# Interface mutations in an antibody Fv against a LytTR-type domain

Target, an HTH LytTR-type domain-containing protein from Spirosomataceae (possibly a single domain of it): MHKLRKNEPNEIIYLKADSNYTIFEFTNGEKDISGFTLKHHQEKPELKGFLRVNRAYLLNPKYIDRIIKQDSTFDIRLSDGTKTKVSRRRLQTIIPRAEKYSLFG

Starting antibody Fv: VH: QVQLVQSGAEVKKPGSSVKVSCKSSGGSDNVDYMSWVRQAPGQGLDWMGGISFSFGGTAYAQKFQGRVTISADIFSNTAYMELNSLTSEDTAVYFCARLERDGDNYFMDVWGQGTTVTVSS VL: QSALTQPPAVSGTPGQRVTISCSGSDSLLGVSDVNWYQQFPGTAPKLLIYSNNNRPSVVPDRFSGSKSGTSASLAISGLQSEDEAEYYCAALDPSLKIFVFGGGTQLTVL

Binder residues are marked HC (heavy chain) or LC (light chain), and unmarked residues belong to the target. Numbering is sequential along each chain and follows no antibody scheme. All structures and binding changes were predicted by a model, and none was measured.

The site comprised a strand carrying Arg66, Ile67 and Ile68, the preceding loop around Lys62, a helix bearing Ala98 and Glu99, and a tail containing Ser102, Leu103 and Phe104. Arg77 and Lys83 formed a basic patch with Arg66. Each candidate was made from the best design so far and compared with it.

## The Phe104 tail and the Lys62 loop

The first candidate carried methionine in place of HC Tyr33 and tyrosine in place of HC Gly57. HC Tyr33 had packed along the tail, hydrogen bonding to Ser102 and the Leu103 backbone, while the glycine grazed Phe104. The pair yielded a far looser predicted binder, with no reliable pose. Lost hydrogen bonds or crowding near Phe104 could have been responsible.

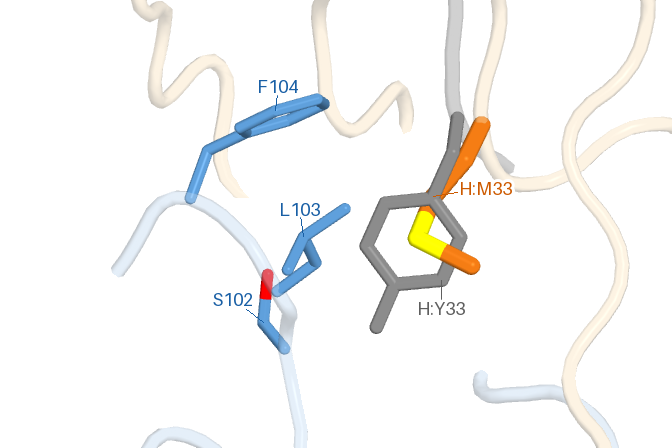
Methionine (orange) in place of HC Tyr33 (gray), with target Ser102, Leu103 and Phe104 (blue). Each close-up shows one of several predicted models, with close polar atoms joined by dashes; the discussion ignores those that don't recur across predictions.

Valine was tried in place of HC Ala59, whose methyl group lay against Phe104. Predicted affinity turned out lower. The complex could not be modelled with confidence, but a branched side chain may have been too bulky beside the ring.

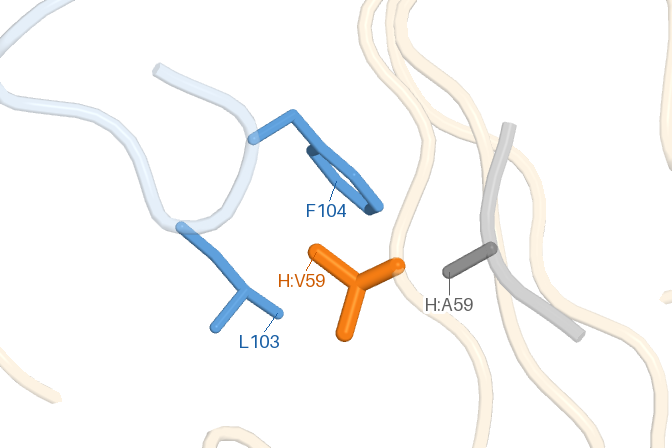
Valine in place of HC Ala59, with target Leu103 and Phe104.

The next candidate had glycine in place of HC Asn30, which made a backbone hydrogen bond to Arg66, and lysine in place of HC Arg101, which bonded to the backbone of Lys62 and Ile64. It behaved as an improved binder in the model, and both mutations were carried forward. The lysine kept the arginine's bonds, while the glycine only brushed Arg66 and Ile68. HC Asp32 gained packing with Ile68, HC Phe75 left Asp71, and HC Glu100 no longer sat near the like-charged Asp65. A more flexible loop or reduced repulsion may have helped, though neither mutation was tested alone.

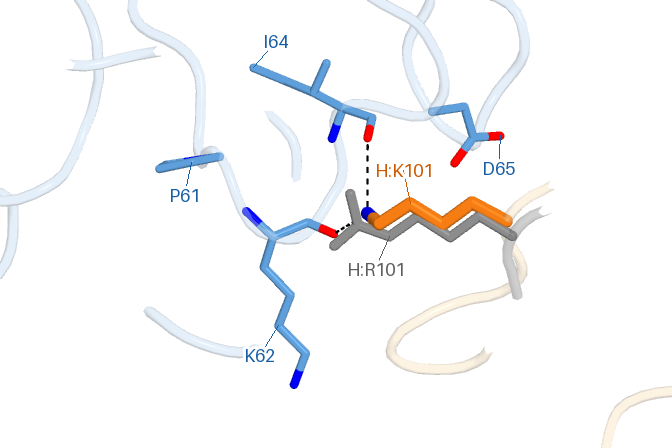
Lysine in place of HC Arg101, with target Pro61, Lys62, Ile64 and Asp65.

## The surface around Ile67

Glycine in place of HC Ser54 was combined with isoleucine in place of HC Tyr106. The serine had hydrogen bonded to the backbone of Ile67 and Lys69 and touched Phe74, and the tyrosine had rested on Leu103. The result was a much looser predicted binder with no dependable pose. Removing the serine hydroxyl, the aromatic ring or both probably mattered.

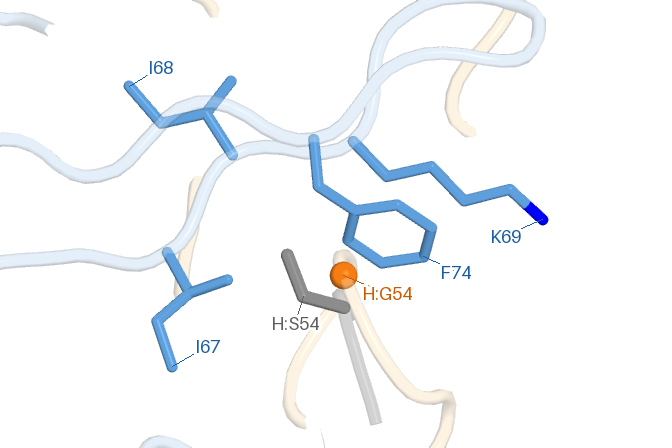
Glycine in place of HC Ser54, with target Ile67, Ile68, Lys69 and Phe74.

Another candidate put tryptophan in place of HC Phe55 and glycine in place of HC Leu99. The phenylalanine had sat among Ile67, Phe74, Ile95, Ala98, Glu99 and Ser102, and the leucine against Phe104. Computed affinity was far lower, and the binder's placement was uncertain. The larger ring may have overfilled its pocket, or the glycine may have left Phe104 unsupported.

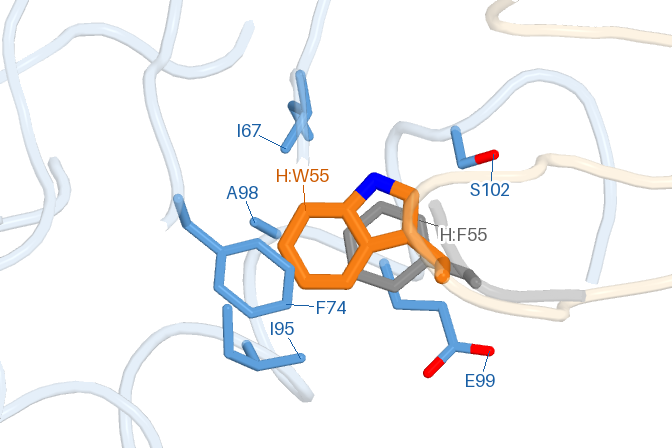
Tryptophan in place of HC Phe55, with target Ile67, Phe74, Ile95, Ala98, Glu99 and Ser102.

Lysine was introduced in place of HC Asp32, which lay against Arg66 and Ile68. This variant behaved as a severely compromised binder in the model. No trustworthy pose emerged, but repulsion between the new positive charge and Arg66 was a likely cause.

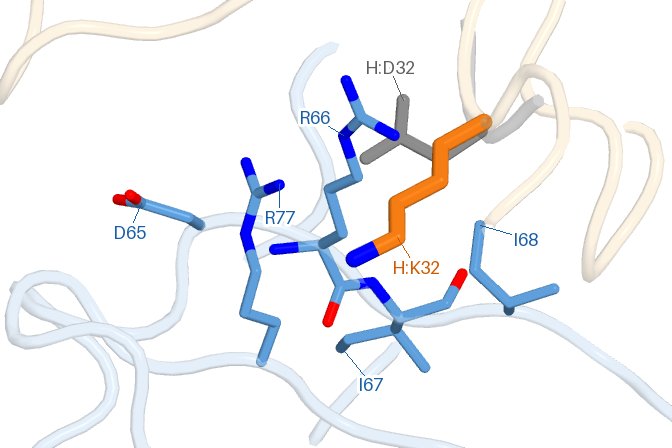
Lysine in place of HC Asp32, laid onto the earlier design's pose, with target Asp65, Arg66, Ile67, Ile68 and Arg77.

Proline in place of HC Ser52, which lightly touched Ser102 and Phe104, came with leucine in place of HC Phe55 in the pocket beside Ile67. Together they yielded a far looser predicted binder that could not be placed reliably. Proline may have distorted CDR-H2, and leucine may have filled the pocket less well.

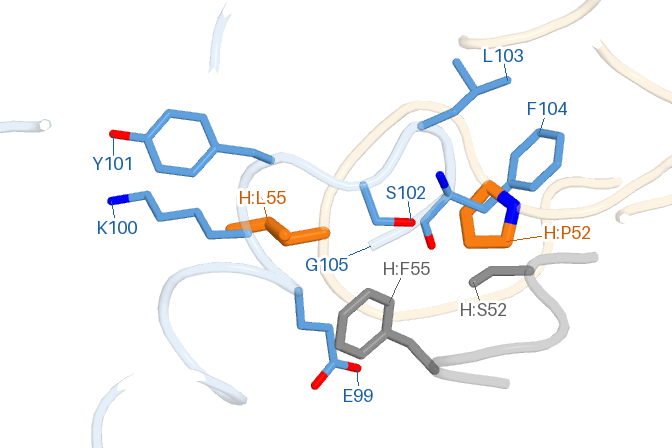
Leucine in place of HC Phe55 and proline in place of HC Ser52, laid onto the earlier design's pose, with target Glu99 through Gly105.

## The rim near Ile68 and the tail

Asparagine was restored in place of HC Gly30, which skimmed Arg66 and Ile68, together with leucine in place of LC Phe99, which contacted Leu103. Predicted affinity turned out much lower. The asparagine regained its backbone bond to Arg66, and the leucine still reached Leu103. Although new packing appeared at Lys62, Ser102 and Phe104, HC Tyr33 lost its hydrogen bonds to the tail and HC Asp32 left Ile68. These indirect losses may have outweighed the gains.

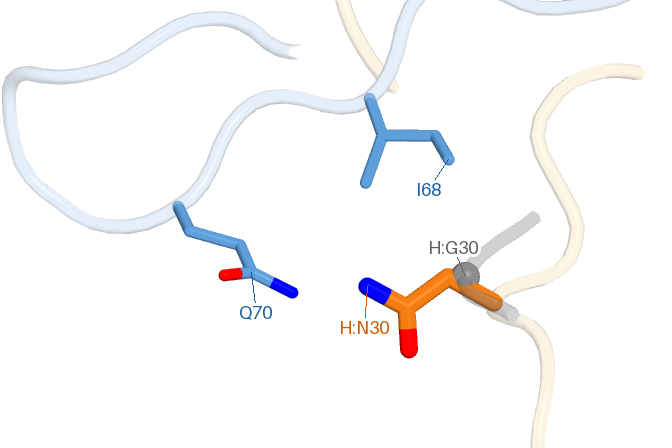
Asparagine in place of HC Gly30, with target Ile68 and Gln70.

Valine was tested in place of HC Ile51, a residue in marginal contact with Phe104. The variant was modelled as a compromised binder. Valine touched Phe104 just as lightly, so the contacts did not explain the decline.

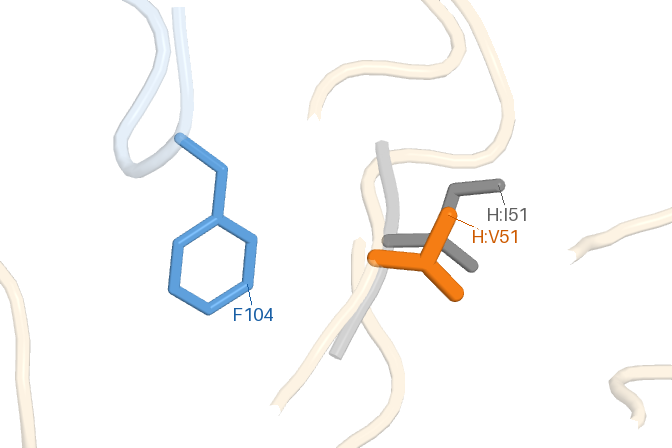
Valine in place of HC Ile51, with target Phe104.

Isoleucine in place of HC Gly30 was paired with proline in place of HC Ser52. The old residues had made only glancing contacts, with the strand and the tail respectively. The mutations yielded a much looser predicted binder without a credible pose. Both restrict the backbone and may have disfavored the loop shapes that fit the site.

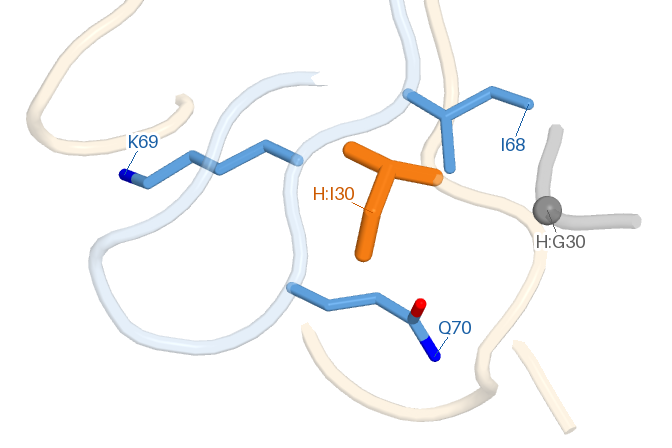
Isoleucine in place of HC Gly30, with target Ile68, Lys69 and Gln70.

Alanine was then put in place of HC Gly30, at the fringe of Arg66 and Ile68. Computed affinity was lower. The alanine made a backbone hydrogen bond to Arg66 and packed against Ile68, but neighboring HC Asp29 lost its salt bridge to Lys83. Even a methyl group seemed to shift the loop, consistent with a preference for glycine across the candidates at this position.

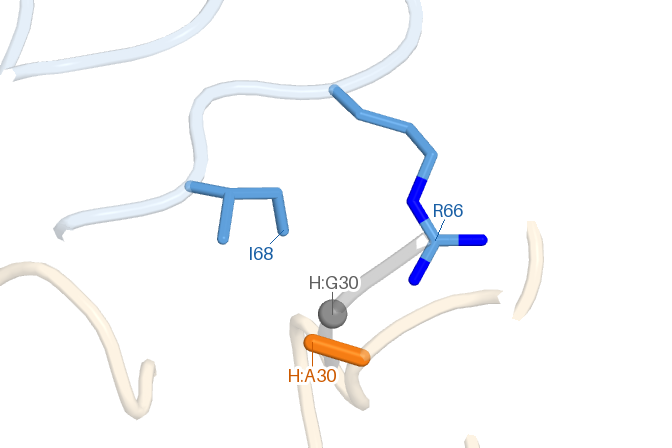
Alanine in place of HC Gly30, with target Arg66 and Ile68.

## The pocket, strand edge and basic patch

Aspartate in place of the pocket residue HC Phe55 was accompanied by arginine in place of LC Lys97, which scarcely reached Leu103 and Phe104. The candidate behaved as a heavily compromised binder in the model, with no reliable pose. Putting a carboxylate in a largely nonpolar pocket near Glu99 was a plausible cause, although the arginine's effect was not separated.

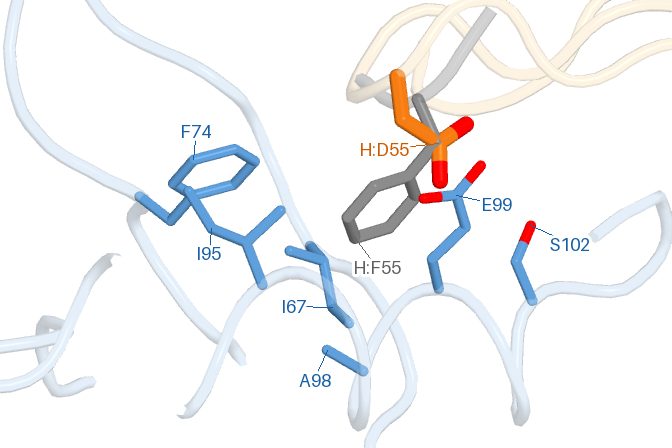
Aspartate in place of HC Phe55, laid onto the earlier design's pose, with target Ile67, Phe74, Ile95, Ala98, Glu99 and Ser102.

Glutamate was tried in place of HC Ser54, the hydrogen bond partner of the Ile67 and Lys69 backbone. It yielded a far looser predicted binder of uncertain placement. A long, charged side chain probably could not fit where a short hydroxyl group had met the strand.

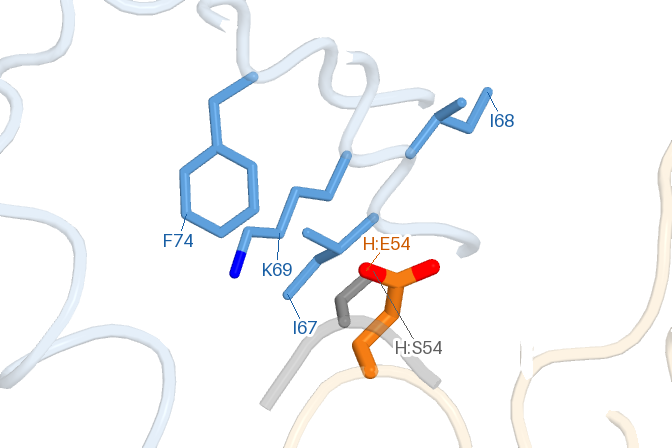
Glutamate in place of HC Ser54, with target Ile67, Ile68, Lys69 and Phe74.

The next candidate had isoleucine in place of HC Asp29, which formed salt bridges with Arg66, Arg77 and Lys83, and glycine in place of HC Asp32, which leaned on Arg66 and Ile68. Predicted affinity turned out far lower. The pose was unresolved, but the loss of negative charge facing the basic patch offered a likely explanation.

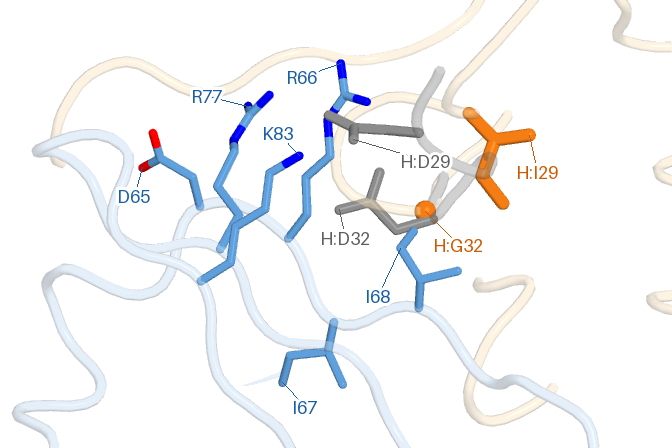
Isoleucine in place of HC Asp29 and glycine in place of HC Asp32, laid onto the earlier design's pose, with target Arg66, Ile68, Arg77 and Lys83.

Threonine was tried in place of HC Ser54, which bonded to the strand backbone beside Phe74. The variant behaved as an improved binder in the model and became the best design so far. Threonine kept the bond to Ile67, though not to Lys69, and packed against both Ile67 and Phe74. Elsewhere, HC Lys101 gained a hydrogen bond to the Pro61 backbone and HC Asp104 a salt bridge to Lys62, while HC Asp32 left Ile68 and HC Phe55 left Phe74. Unlike glycine or glutamate, threonine retained the hydroxyl, and its added methyl probably suited the nonpolar surroundings.

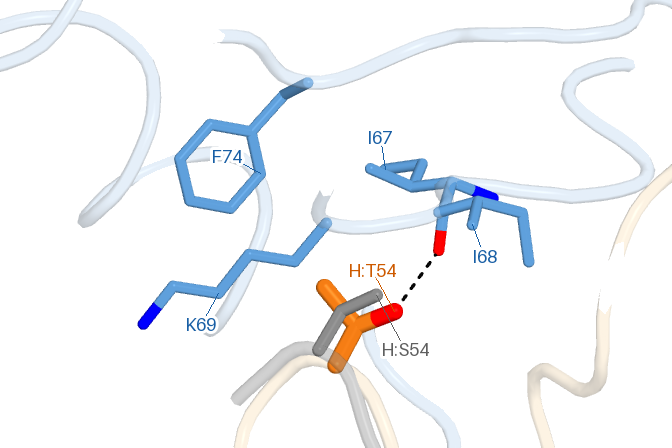
Threonine in place of HC Ser54, with target Ile67, Ile68, Lys69 and Phe74.

## The heavy-chain loops around Ser102 and Leu103

Arginine was put in place of both HC Asp32 and HC Ser52. The aspartate had packed against Arg66 and bonded to the Ile67 backbone, while the serine grazed Ser102 and Phe104. The pair yielded a much looser predicted binder with no dependable pose. As with lysine at HC position 32, repulsion from Arg66 was plausible, and the other arginine may have crowded the tail.

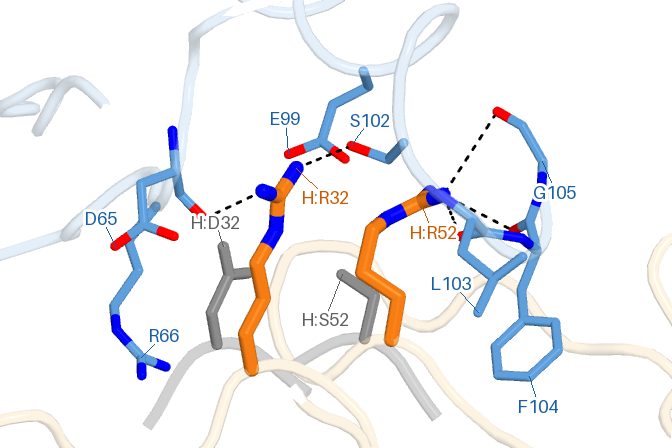
Arginine in place of HC Asp32 and HC Ser52, with target Asp65, Arg66, Glu99 and Ser102 through Gly105.

Histidine in place of HC Tyr33 was combined with alanine in place of HC Gly103. The tyrosine had hydrogen bonded to Ser102 and the Leu103 backbone and lain against Leu103 and Phe104, while the glycine just reached Lys62. Predicted affinity turned out higher, and both mutations were kept. Histidine preserved the Ser102 bond and the packing but not the backbone bond, and alanine now packed against Lys62. The gain could have come from the smaller polar ring, the added methyl or both.

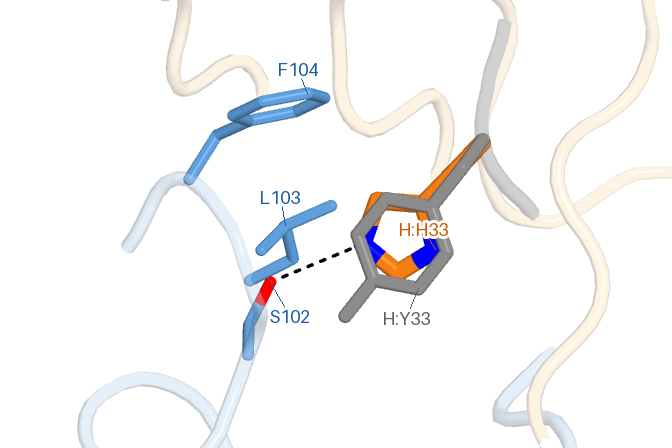
Histidine in place of HC Tyr33, with target Ser102, Leu103 and Phe104.

Isoleucine in place of HC Phe55 was paired with tryptophan in place of HC Tyr106. The phenylalanine had contacted Ile67, Ala98, Glu99 and Ser102, and the tyrosine Leu103. The candidate was modelled as a severely compromised binder and could not be placed with confidence. A branched side chain may have fitted the pocket poorly, or tryptophan may have been too large beside Leu103.

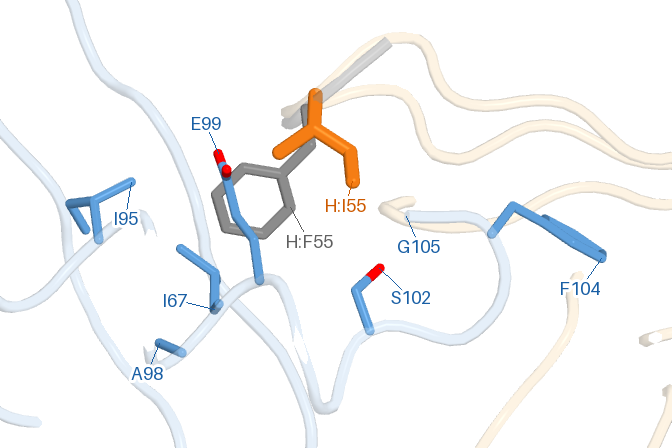
Isoleucine in place of HC Phe55, with target Ile67, Ile95, Ala98, Glu99, Ser102 and Phe104.

## The interface as a whole

The best design overall carried HC Gly30, HC His33, HC Thr54, HC Lys101 and HC Ala103. It had a confidently modelled interface and was predicted to bind far better than the starting Fv.

Final sequence: VH: QVQLVQSGAEVKKPGSSVKVSCKSSGGSDGVDHMSWVRQAPGQGLDWMGGISFTFGGTAYAQKFQGRVTISADIFSNTAYMELNSLTSEDTAVYFCARLEKDADNYFMDVWGQGTTVTVSS VL: QSALTQPPAVSGTPGQRVTISCSGSDSLLGVSDVNWYQQFPGTAPKLLIYSNNNRPSVVPDRFSGSKSGTSASLAISGLQSEDEAEYYCAALDPSLKIFVFGGGTQLTVL

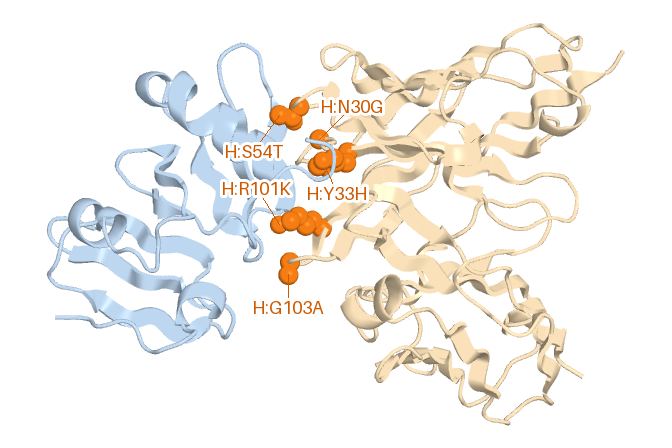
The whole final complex, with the target in pale blue, the binder in pale orange and the side chains that differ from the start as orange spheres.

The predictions favored acidic residues facing the basic patch, where HC Asp29 and HC Glu100 formed salt bridges and HC Asp32 lay against Arg66, with glycine at HC position 30 in the same region. The strand edge at Ile67 suited a short hydroxyl side chain at HC position 54, preferably threonine. The adjoining pocket appeared to suit HC Phe55, although every replacement came with a second mutation.

At the tail, the favored design had a hydrogen bonding ring at HC position 33. Nonpolar and aromatic side chains surrounded Phe104 (HC Trp47, HC Ala59 and HC Leu99) and Leu103 (HC Tyr106, LC Leu92 and LC Phe99). The Lys62 loop was met by hydrogen bonds from HC Lys101, packing from HC Ala103 and a salt bridge from HC Asp104.

The predictions argued against positive charge at HC position 32, glutamate at HC position 54, added bulk at HC positions 30 and 59, and shortening HC Ile51. On the weaker evidence of paired mutations, they also disfavored proline or arginine at HC position 52 and replacing the hydrophobic side chains that held the tail.